# A minibinder on the helical face of a PIN domain

The surface covered by the binder was a largely helical face of a PIN domain-containing protein from unclassified Candidatus Micrarchaeota. It mixed nonpolar leucine and valine side chains with hydroxyl groups and charged glutamates and arginines.

Target sequence: MMALQRGGSVRLVVDANVFISAFLKDGMSRRIILDRRLELYAPEFLLQEYTKYSAELFVRSGLPREKALRLAVLLLSRIHFVTEGELIPYKEAAKHLTTDSKDEAYVACALAVGSDLWSRDRHLRQPRLRCWATEELAEKLFGNG

Starting binder, 67 residues: MFTKEELLEMAKKAKTQEDAITFIEMILKNWFNLSEEGKEFFKKDIIDRMSPKGKGAMGFLKKIAAL

Predicted structure:
């Protein structure tokens, strides 16, 4: 059965600030990442950013190091990472959709996967690639519907 | 940058819980230098041991060091 539908799951690329928010605060970003109705993706750049700053993140969390690591692993385990090699064919298109080099990997990832973006960055909103703010996702997933 | 085999050797030298936490962070830092088989190997054990009911970083380290 081939259908015009995209399957049963919402596909989203998670940006670094959303991931950091989910790690630091038991709030809506964390709740959404843990919702298994979502298929979550990120470029390998996200994991690189996490490892670059994880010591600072652990301190900011106020959690003992082992608990901080358990939380990080839990959140990271929800994300399917897309390699740099897989992103290469989409990098030029991604450059045309954003002016910020930090965003290129996330846009390329969304193009490669065929997903929407999950980011608080309003600069990523545009007709070809849907970008969801956390509040919009929360309404869709947990609202009066 | 470290191969799977180099990481396994490092696990045999780690002794403390802080070493175990550092070892897991080092695996994550080197993640994309691992083969697909290496990624699947470490991913499964890290997720299992670091789950709420898992034995934590020392449990992971002890399993890896025994290989």
């Amino acid at each position: 059965m081939m259908a015009l539908q995209r399957g049963g799951s919402v596909r989203l690329v998670v940006d670094a600030n959303v991931f950091i928010s989910a790690f630091l605060k038991d709030g809506m970003s964390r709740r959404i990442i843990l919702d298994r109705r979502l298929e979550l993706y990120a470029p390998e750049f996200l994991l690189q950013e996490y490892t670059k700053y994880s010591a600072e993140l652990f301190v900011r969390s106020g959690l003992p190091r082992e608990k901080a690591l358990r939380l990080a692993v839990l959140l990271l385990s929800r994300i399917h990472f897309v390699t740099e090699g897989e992103l290469i064919p989409y990098k030029e298109a991604a450059k045309h959709l954003t002016t910020d080099s930090k965003d290129e990997a996330y846009v390329a990832c969304a193009l490669a996967v065929g997903s929407d973006l999950w980011s608080r960055d309003r600069h990523l909103r545009q007709p070809r690639l849907r970008c969801w703010a956390t509040e919009e996702l929360a309404e869709k997933l947990f609202g009066n519907g | 940058m470290f191969t799977k085999e180099e990481l396994l050797e490092m696990a045999k030298k780690a002794k403390t819980q802080e070493d175990a936490i550092t070892f897991i962070e080092m695996i994550l830092k080197n993640w994309f230098n691992l083969s697909e088989e290496g990624k699947e190997f470490f991913k499964k054990d890290i997720i299992d041991r670091m789950s709420p009911k898992g034995k934590g970083a020392m449990g992971f380290l002890k399993k890896i060091a025994a290989l």

All structures and outcomes here were predicted rather than measured, and real binding may differ. Each design made one or more swaps in the working design, meaning the best binder found up to that point.

In the starting model, binder helix 2 laid Ile21 and Ile24 against target Leu69. Its Gln17 hydrogen-bonded to target Glu66, its Glu18 paired with target Arg65, and its Glu25 hydrogen-bonded to target Tyr50 and Ser54. Binder helix 3 covered target Val73 and Ser77, while the backbone beyond it bonded to target Arg70 and Glu66.

## Binder helix 2 and its surroundings

Design 1 combined Glu18Tyr, Ile24Phe, Met50Trp and Gly54Tyr, and ranked far worse than the start. Besides the helix 2 contacts of Glu18 and Ile24, the binder had used Met50 to cover target Leu69, Arg70 and Val73, and the Gly54 backbone to bond to that arginine. The variant could not be placed reliably on the target. Four aromatic rings may have crowded the interface, and one also replaced a salt-bridging charge.

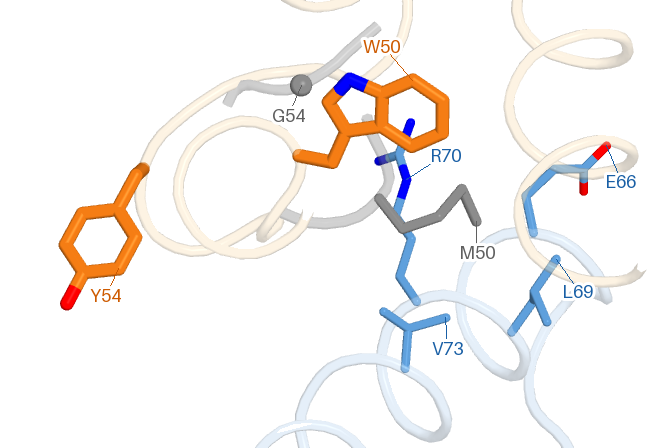
Met50Trp and Gly54Tyr with target Glu66, Leu69, Arg70 and Val73, showing old side chains in gray, new ones in orange and target residues in blue. Only one of the repeated predictions is pictured each time, with dashes for its possible hydrogen bonds; the text follows the consensus of the predictions, so the two can differ.

Design 2, with Ile24Ala and Lys29Thr, was strongly disfavored by the calculation. Binder Ile24 had rested on target Leu69, and binder Lys29 on target Thr51. The shorter replacements might not have reached these partners, although the modelled complex was too uncertain to show this.

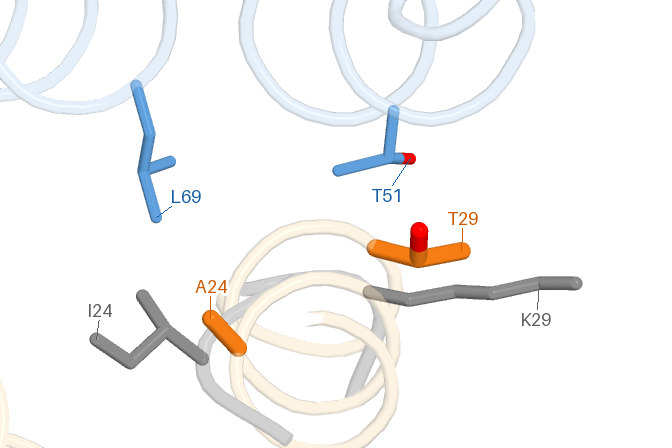
Ile24Ala and Lys29Thr, overlaid on the earlier pose, with target Thr51 and Leu69.

When design 3 introduced Glu18Gln and Lys29His, predicted affinity decreased sharply. Glutamine kept the shape of binder Glu18 but lacked the charge that had paired with target Arg65. Histidine put a ring in place of the flexible chain lying on target Thr51. No dependable binding geometry emerged, and either swap could have been responsible.

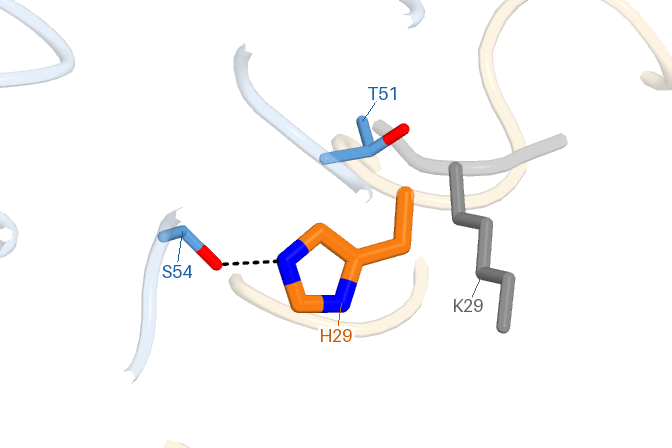
Lys29His beside target Thr51 and Ser54.

Design 4 made the single swap Leu8Ile in binder helix 1 and ranked worse. Neither side chain made steady contact with the target, yet binder Glu25 lost its hydrogen bonds to target Tyr50 and Ser54. The effect was presumably indirect, perhaps passing through the packing of the binder's own helices.

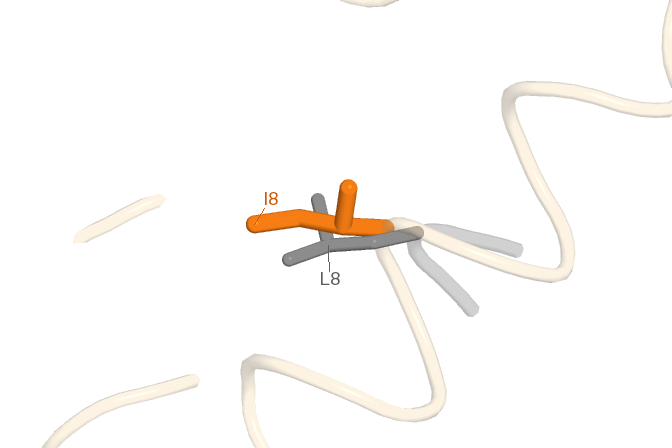
Leu8Ile, with the old binder overlaid on the new pose and no target residue near enough to draw.

In design 5, Ile21Ser and Leu28Thr were computed to be very unfavorable. Binder Ile21 had nestled among target Arg65, Glu66 and Leu69, whereas binder Leu28 had only grazed target Leu47, Tyr50, Thr51 and Leu76. Small hydroxyl side chains offered less nonpolar surface to bury, a plausible reason why the model found no convincing placement. The starting binder remained the working design.

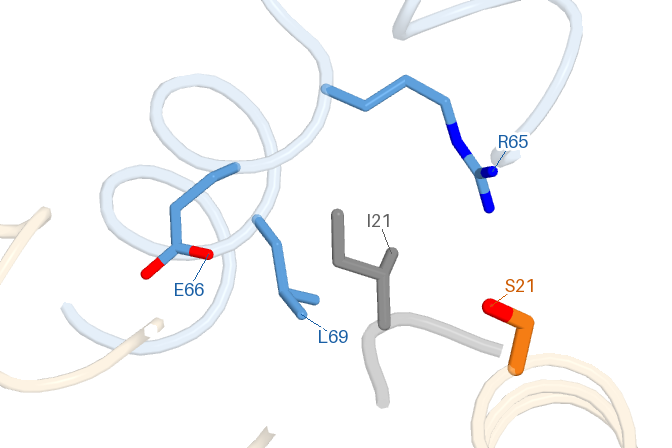
Ile21Ser, overlaid on the earlier pose, with target Arg65, Glu66 and Leu69.

## The charged patches at target Glu44 and Arg65

Design 6 combined Thr22Asp, Phe32Ser, Glu36Pro and Ile47Val, and predicted affinity increased greatly. Binder Thr22 had merely brushed target Arg65, but aspartate formed a salt bridge with it. Binder Phe32 had lain against target Glu44, Leu47 and Phe81, whereas serine made only light contact with target Glu44 and Gln48. Meanwhile, binder Trp31 gained packing against that glutamate and binder Lys39 formed a salt bridge to it, suggesting that removing the phenyl ring had opened access.

In binder helix 3, Val47 preserved the contact with target Ser77, and position 36 had no steady target partner before or after. The new charge pairs offered a likely explanation, though no swap was tested alone. All four were carried into the working design.

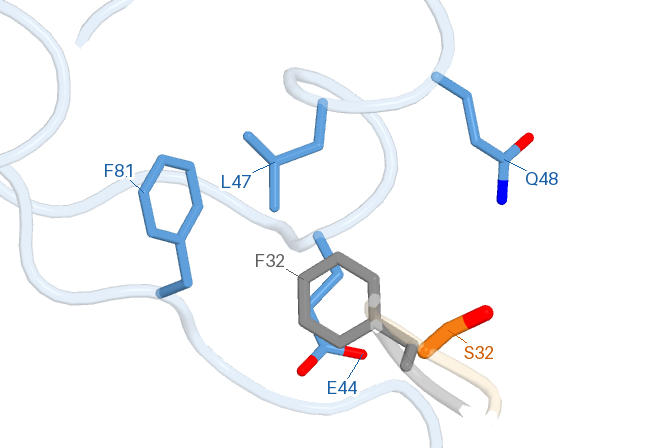
Phe32Ser with target Glu44, Leu47, Gln48 and Phe81.

Design 7 added Ile21Val and Ser51Asp and ranked far below this new working design. Valine trimmed a carbon from the side chain touching target Arg65, Glu66 and Leu69. Binder Ser51 had bonded to target Arg70 through its backbone, so an acidic side chain there was not assured of reaching the arginine. With the variant's position unresolved, lost packing could not be distinguished from a disturbed loop.

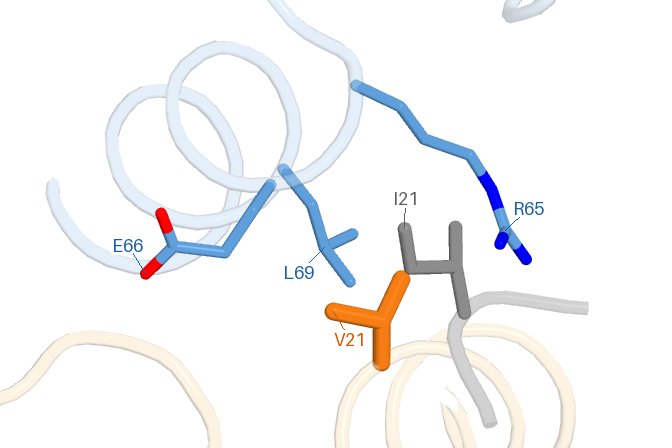
Ile21Val with target Arg65, Glu66 and Leu69.

Ile21Met, Lys39Arg, Arg49Glu and Gly54Ile made up design 8, which the calculation strongly disfavored. The first two swaps altered the packing near target Leu69 and the side chain paired with target Glu44. The others affected a glancing contact and a backbone hydrogen bond, both with target Arg70. Glycine permits loop conformations that isoleucine resists, but no trustworthy pose was available to test that explanation.

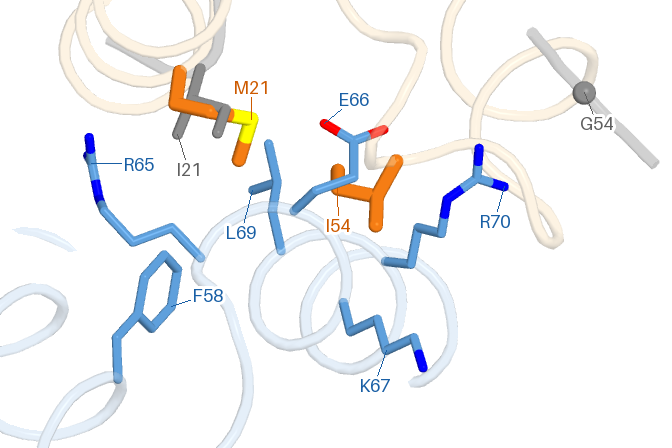
Ile21Met and Gly54Ile, overlaid on the earlier pose, with target Phe58, Arg65, Glu66, Lys67, Leu69 and Arg70.

## In and around the patch at target Leu69 and Val73

Design 9 carried Ile46Ala alone, and predicted affinity decreased steeply. Binder Ile46 had reached from helix 3 to target Val73, while alanine made no steady target contact. Binder Glu18 also lost its packing against target Arg65, and a new contact between binder Leu28 and target Leu76 did not compensate. The valine apparently needed a sizeable nonpolar partner.

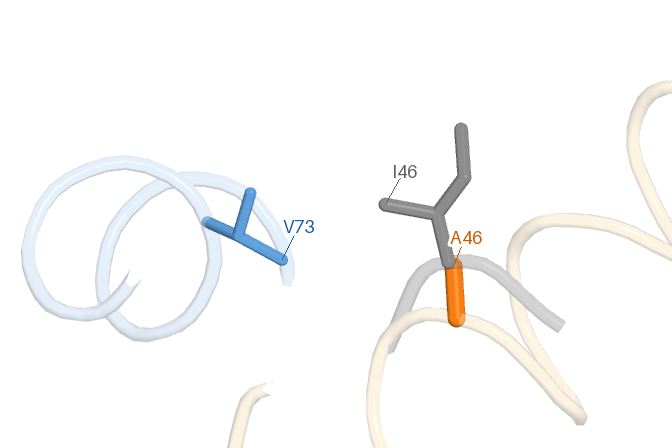
Ile46Ala opposite target Val73.

Design 10 brought together Glu18Gln, Ile24Val, Glu25Leu and Leu28His, and was computed to be highly unfavorable. These swaps neutralized a partner of target Arg65, shortened a partner of target Leu69, removed the carboxylate bonded to target Tyr50 and Ser54, and replaced a lightly touching leucine with a polar ring. The resulting complex was poorly defined, so the cost could not be divided among them.

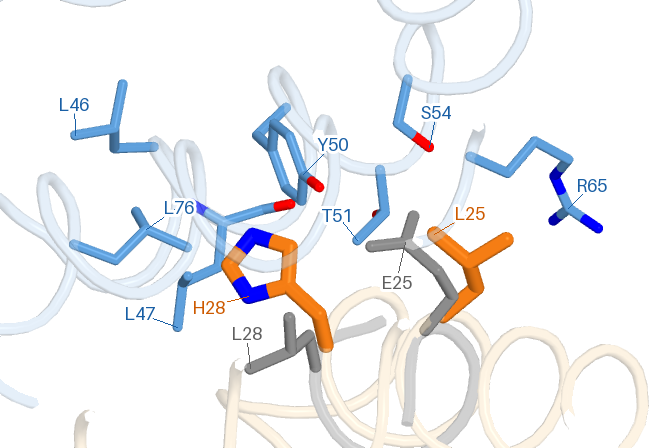
Glu25Leu and Leu28His, overlaid on the earlier pose, with target residues including Leu47, Tyr50, Thr51, Ser54 and Leu76.

Design 11 repeated Leu8Ile and ranked better, becoming the working design. Binder position 8 still had no steady target partner, and the contacts did not explain the gain. Unlike in design 4, however, the hydrogen bonds of binder Glu25 were not lost. The same swap had thus given opposite results in two sequence backgrounds.

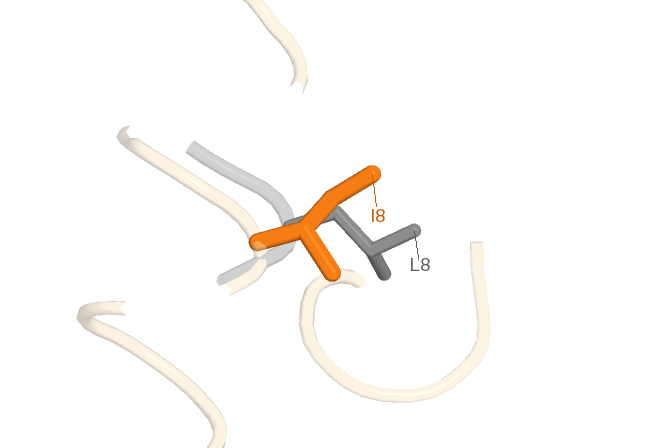
Leu8Ile, with no target residue near enough to draw.

With Ile46Ala and Arg49Thr, design 12 ranked much worse. Alanine only skimmed target Val73, and binder position 49 stayed in faint contact with target Arg70. Binder Gln17 exchanged its hydrogen bond to target Glu66 for packing, while binder Glu25 and Leu28 gained contacts with target Leu69 and Leu76, respectively. Given design 9, the loss of Ile46 was the likelier cause.

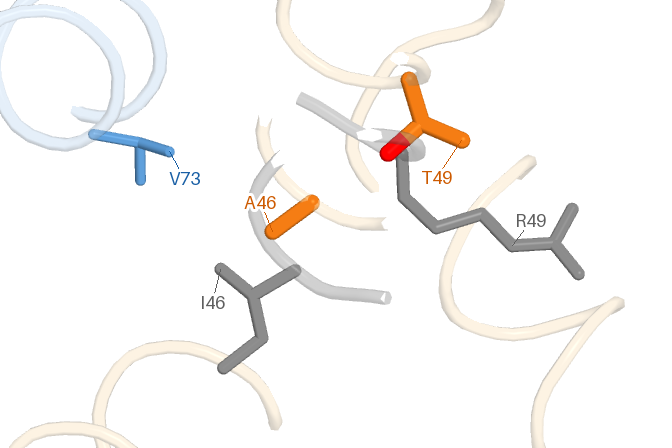
Ile46Ala and Arg49Thr with target Val73.

Design 13 paired Arg49Thr with Leu67Gln and was favored by the calculation, so both swaps entered the working design. Threonine, like arginine before it, scarcely met target Arg70, and the binder's terminal residue had no steady target contact in either form. Binder Glu25 gained packing against target Leu69, while binder Met50 lost a backbone hydrogen bond to target Arg70. Removing a positive charge near that arginine might have helped, but the contribution of each swap remained unknown.

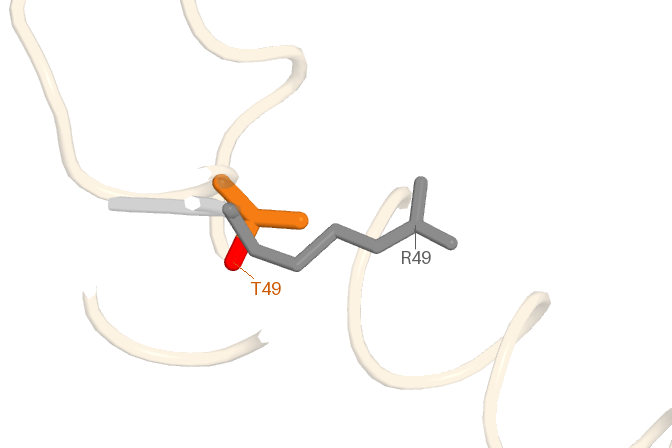
Arg49Thr, with no target residue near enough to draw.

## The region around target Glu66

Leu28Ala and Ala57Lys, in design 14, greatly decreased predicted affinity. Binder Ala57, in helix 4, had made a backbone hydrogen bond to target Glu66, but lysine found no steady partner. The binder shifted, bringing its Ala28, Ile21, Ile24 and Trp31 against target Leu47, Phe58, Val73 and Phe81, respectively. In exchange, it lost Ile21's packing on target Glu66, Asp22's salt bridge to target Arg65 and Glu25's hydrogen bond to target Tyr50.

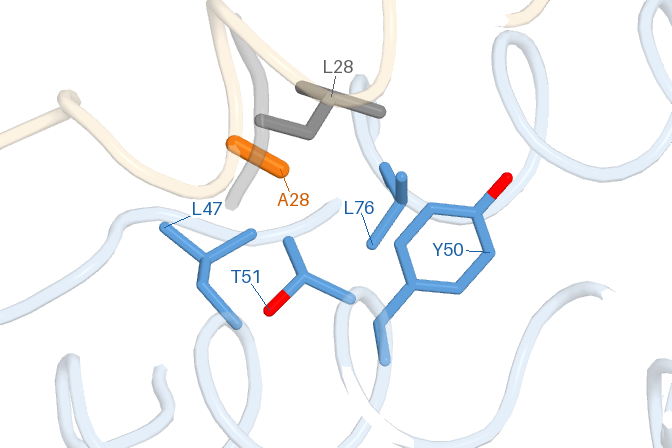
Leu28Ala with target Leu47, Tyr50, Thr51 and Leu76.

Design 15 contained only Ala57Arg and was heavily disfavored. Although arginine could in principle have paired with target Glu66, it made no lasting target contact, and the backbone bond disappeared. Binder Glu25 left target Tyr50 and Ser54 for a salt bridge with target Arg65, and binder Leu28 settled against target Leu76. A long side chain at position 57 seemed incompatible with the original seating of the binder.

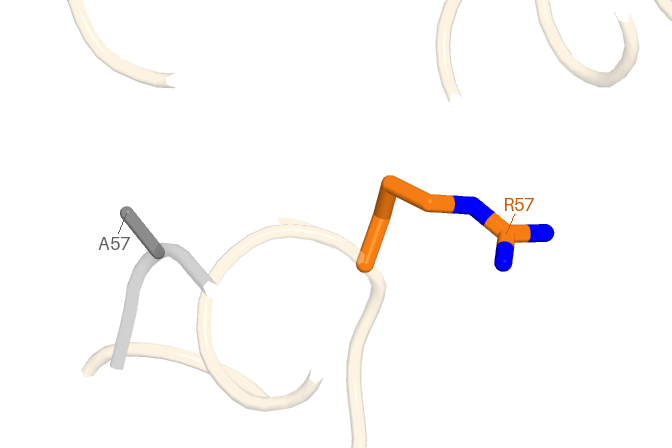
Ala57Arg, with the old binder overlaid on the new pose and no target residue near enough to draw.

Design 16 combined Gln17Lys, Ser51Tyr, Pro52Trp and Ala57Tyr, and ranked far worse. Binder Lys17 replaced a hydrogen bond to target Glu66 with a salt bridge and packing. Binder Tyr57 lay against target Glu66 and Leu69 and bonded to the backbone of target Glu66 and Arg70. In the binder loop, Tyr51 and Trp52 left target Arg70, the former resting on target Leu74 and the latter grazing target Arg36. Binder Glu25 again abandoned target Tyr50 and Ser54 for Arg65, and the added contacts apparently did not repay those lost.

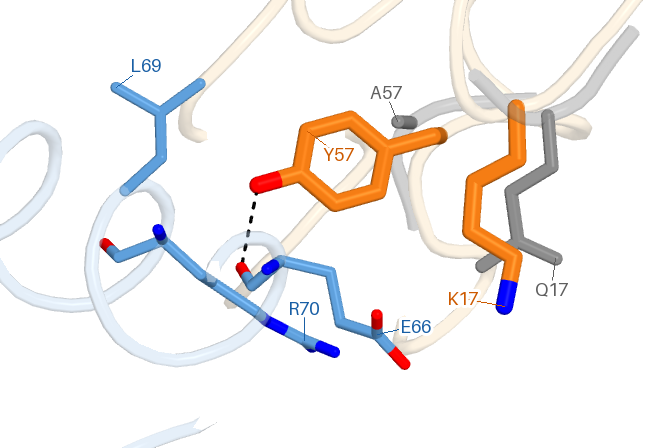
Ala57Tyr and Gln17Lys, with the old binder overlaid on the new pose, beside target Glu66, Leu69 and Arg70.

In design 17, Gln17His left predicted affinity essentially unchanged. Histidine kept the hydrogen bond to target Glu66 and added packing against it, suggesting that either polar side chain could serve. The swap was not carried forward.

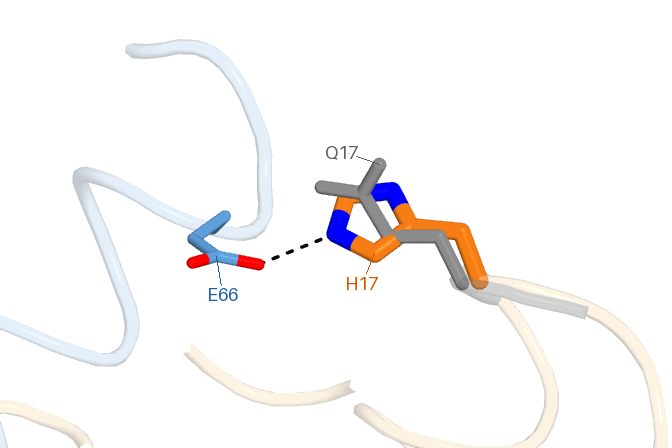
Gln17His beside target Glu66.

## The interface as a whole

Design 13 was the best overall, ranking far better than the start, with a confidently predicted interface. It carried Leu8Ile, Thr22Asp, Phe32Ser, Glu36Pro, Ile47Val, Arg49Thr and Leu67Gln.

Final binder: MFTKEELIEMAKKAKTQEDAIDFIEMILKNWSNLSPEGKEFFKKDIVDTMSPKGKGAMGFLKKIAAQ

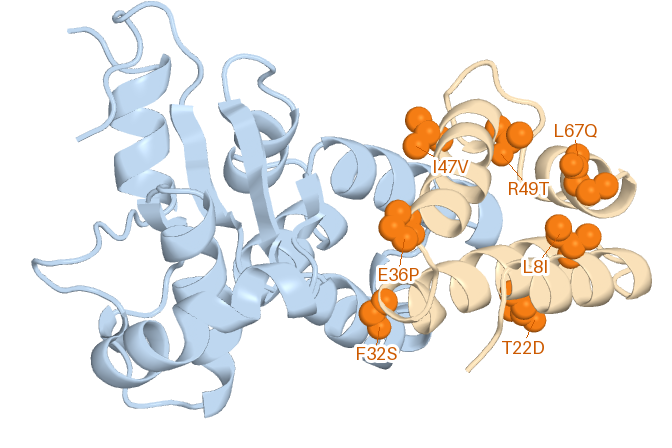
The final complex, with the target in pale blue, the binder in pale orange and side chains that differ from the start as orange spheres.

The predictions favored a nonpolar center, with binder Ile21, Ile24, Ile46 and Met50 covering target Leu69 and Val73. The evidence was clearest for Ile46, where alanine alone was very costly. Every design altering the other three also ranked far worse, though always with accompanying swaps.

Around that center, the favored designs placed acidic binder residues 18 and 22 against target Arg65, and a hydrogen-bonding glutamine or histidine at binder position 17 against target Glu66. Binder Lys39 and Trp31 met target Glu44 alongside a small residue at binder position 32. Binder Glu25 bonded to target Tyr50 and Ser54, and designs that lost those bonds consistently ranked worse.

The calculations also favored keeping binder Ser51, Gly54 and Ala57, small residues whose backbones engaged target Arg70 and Glu66, although only position 57 was tested alone. They argued against adding bulk there, shrinking the nonpolar center, or gaining new contacts at the expense of the existing hydrogen bonds.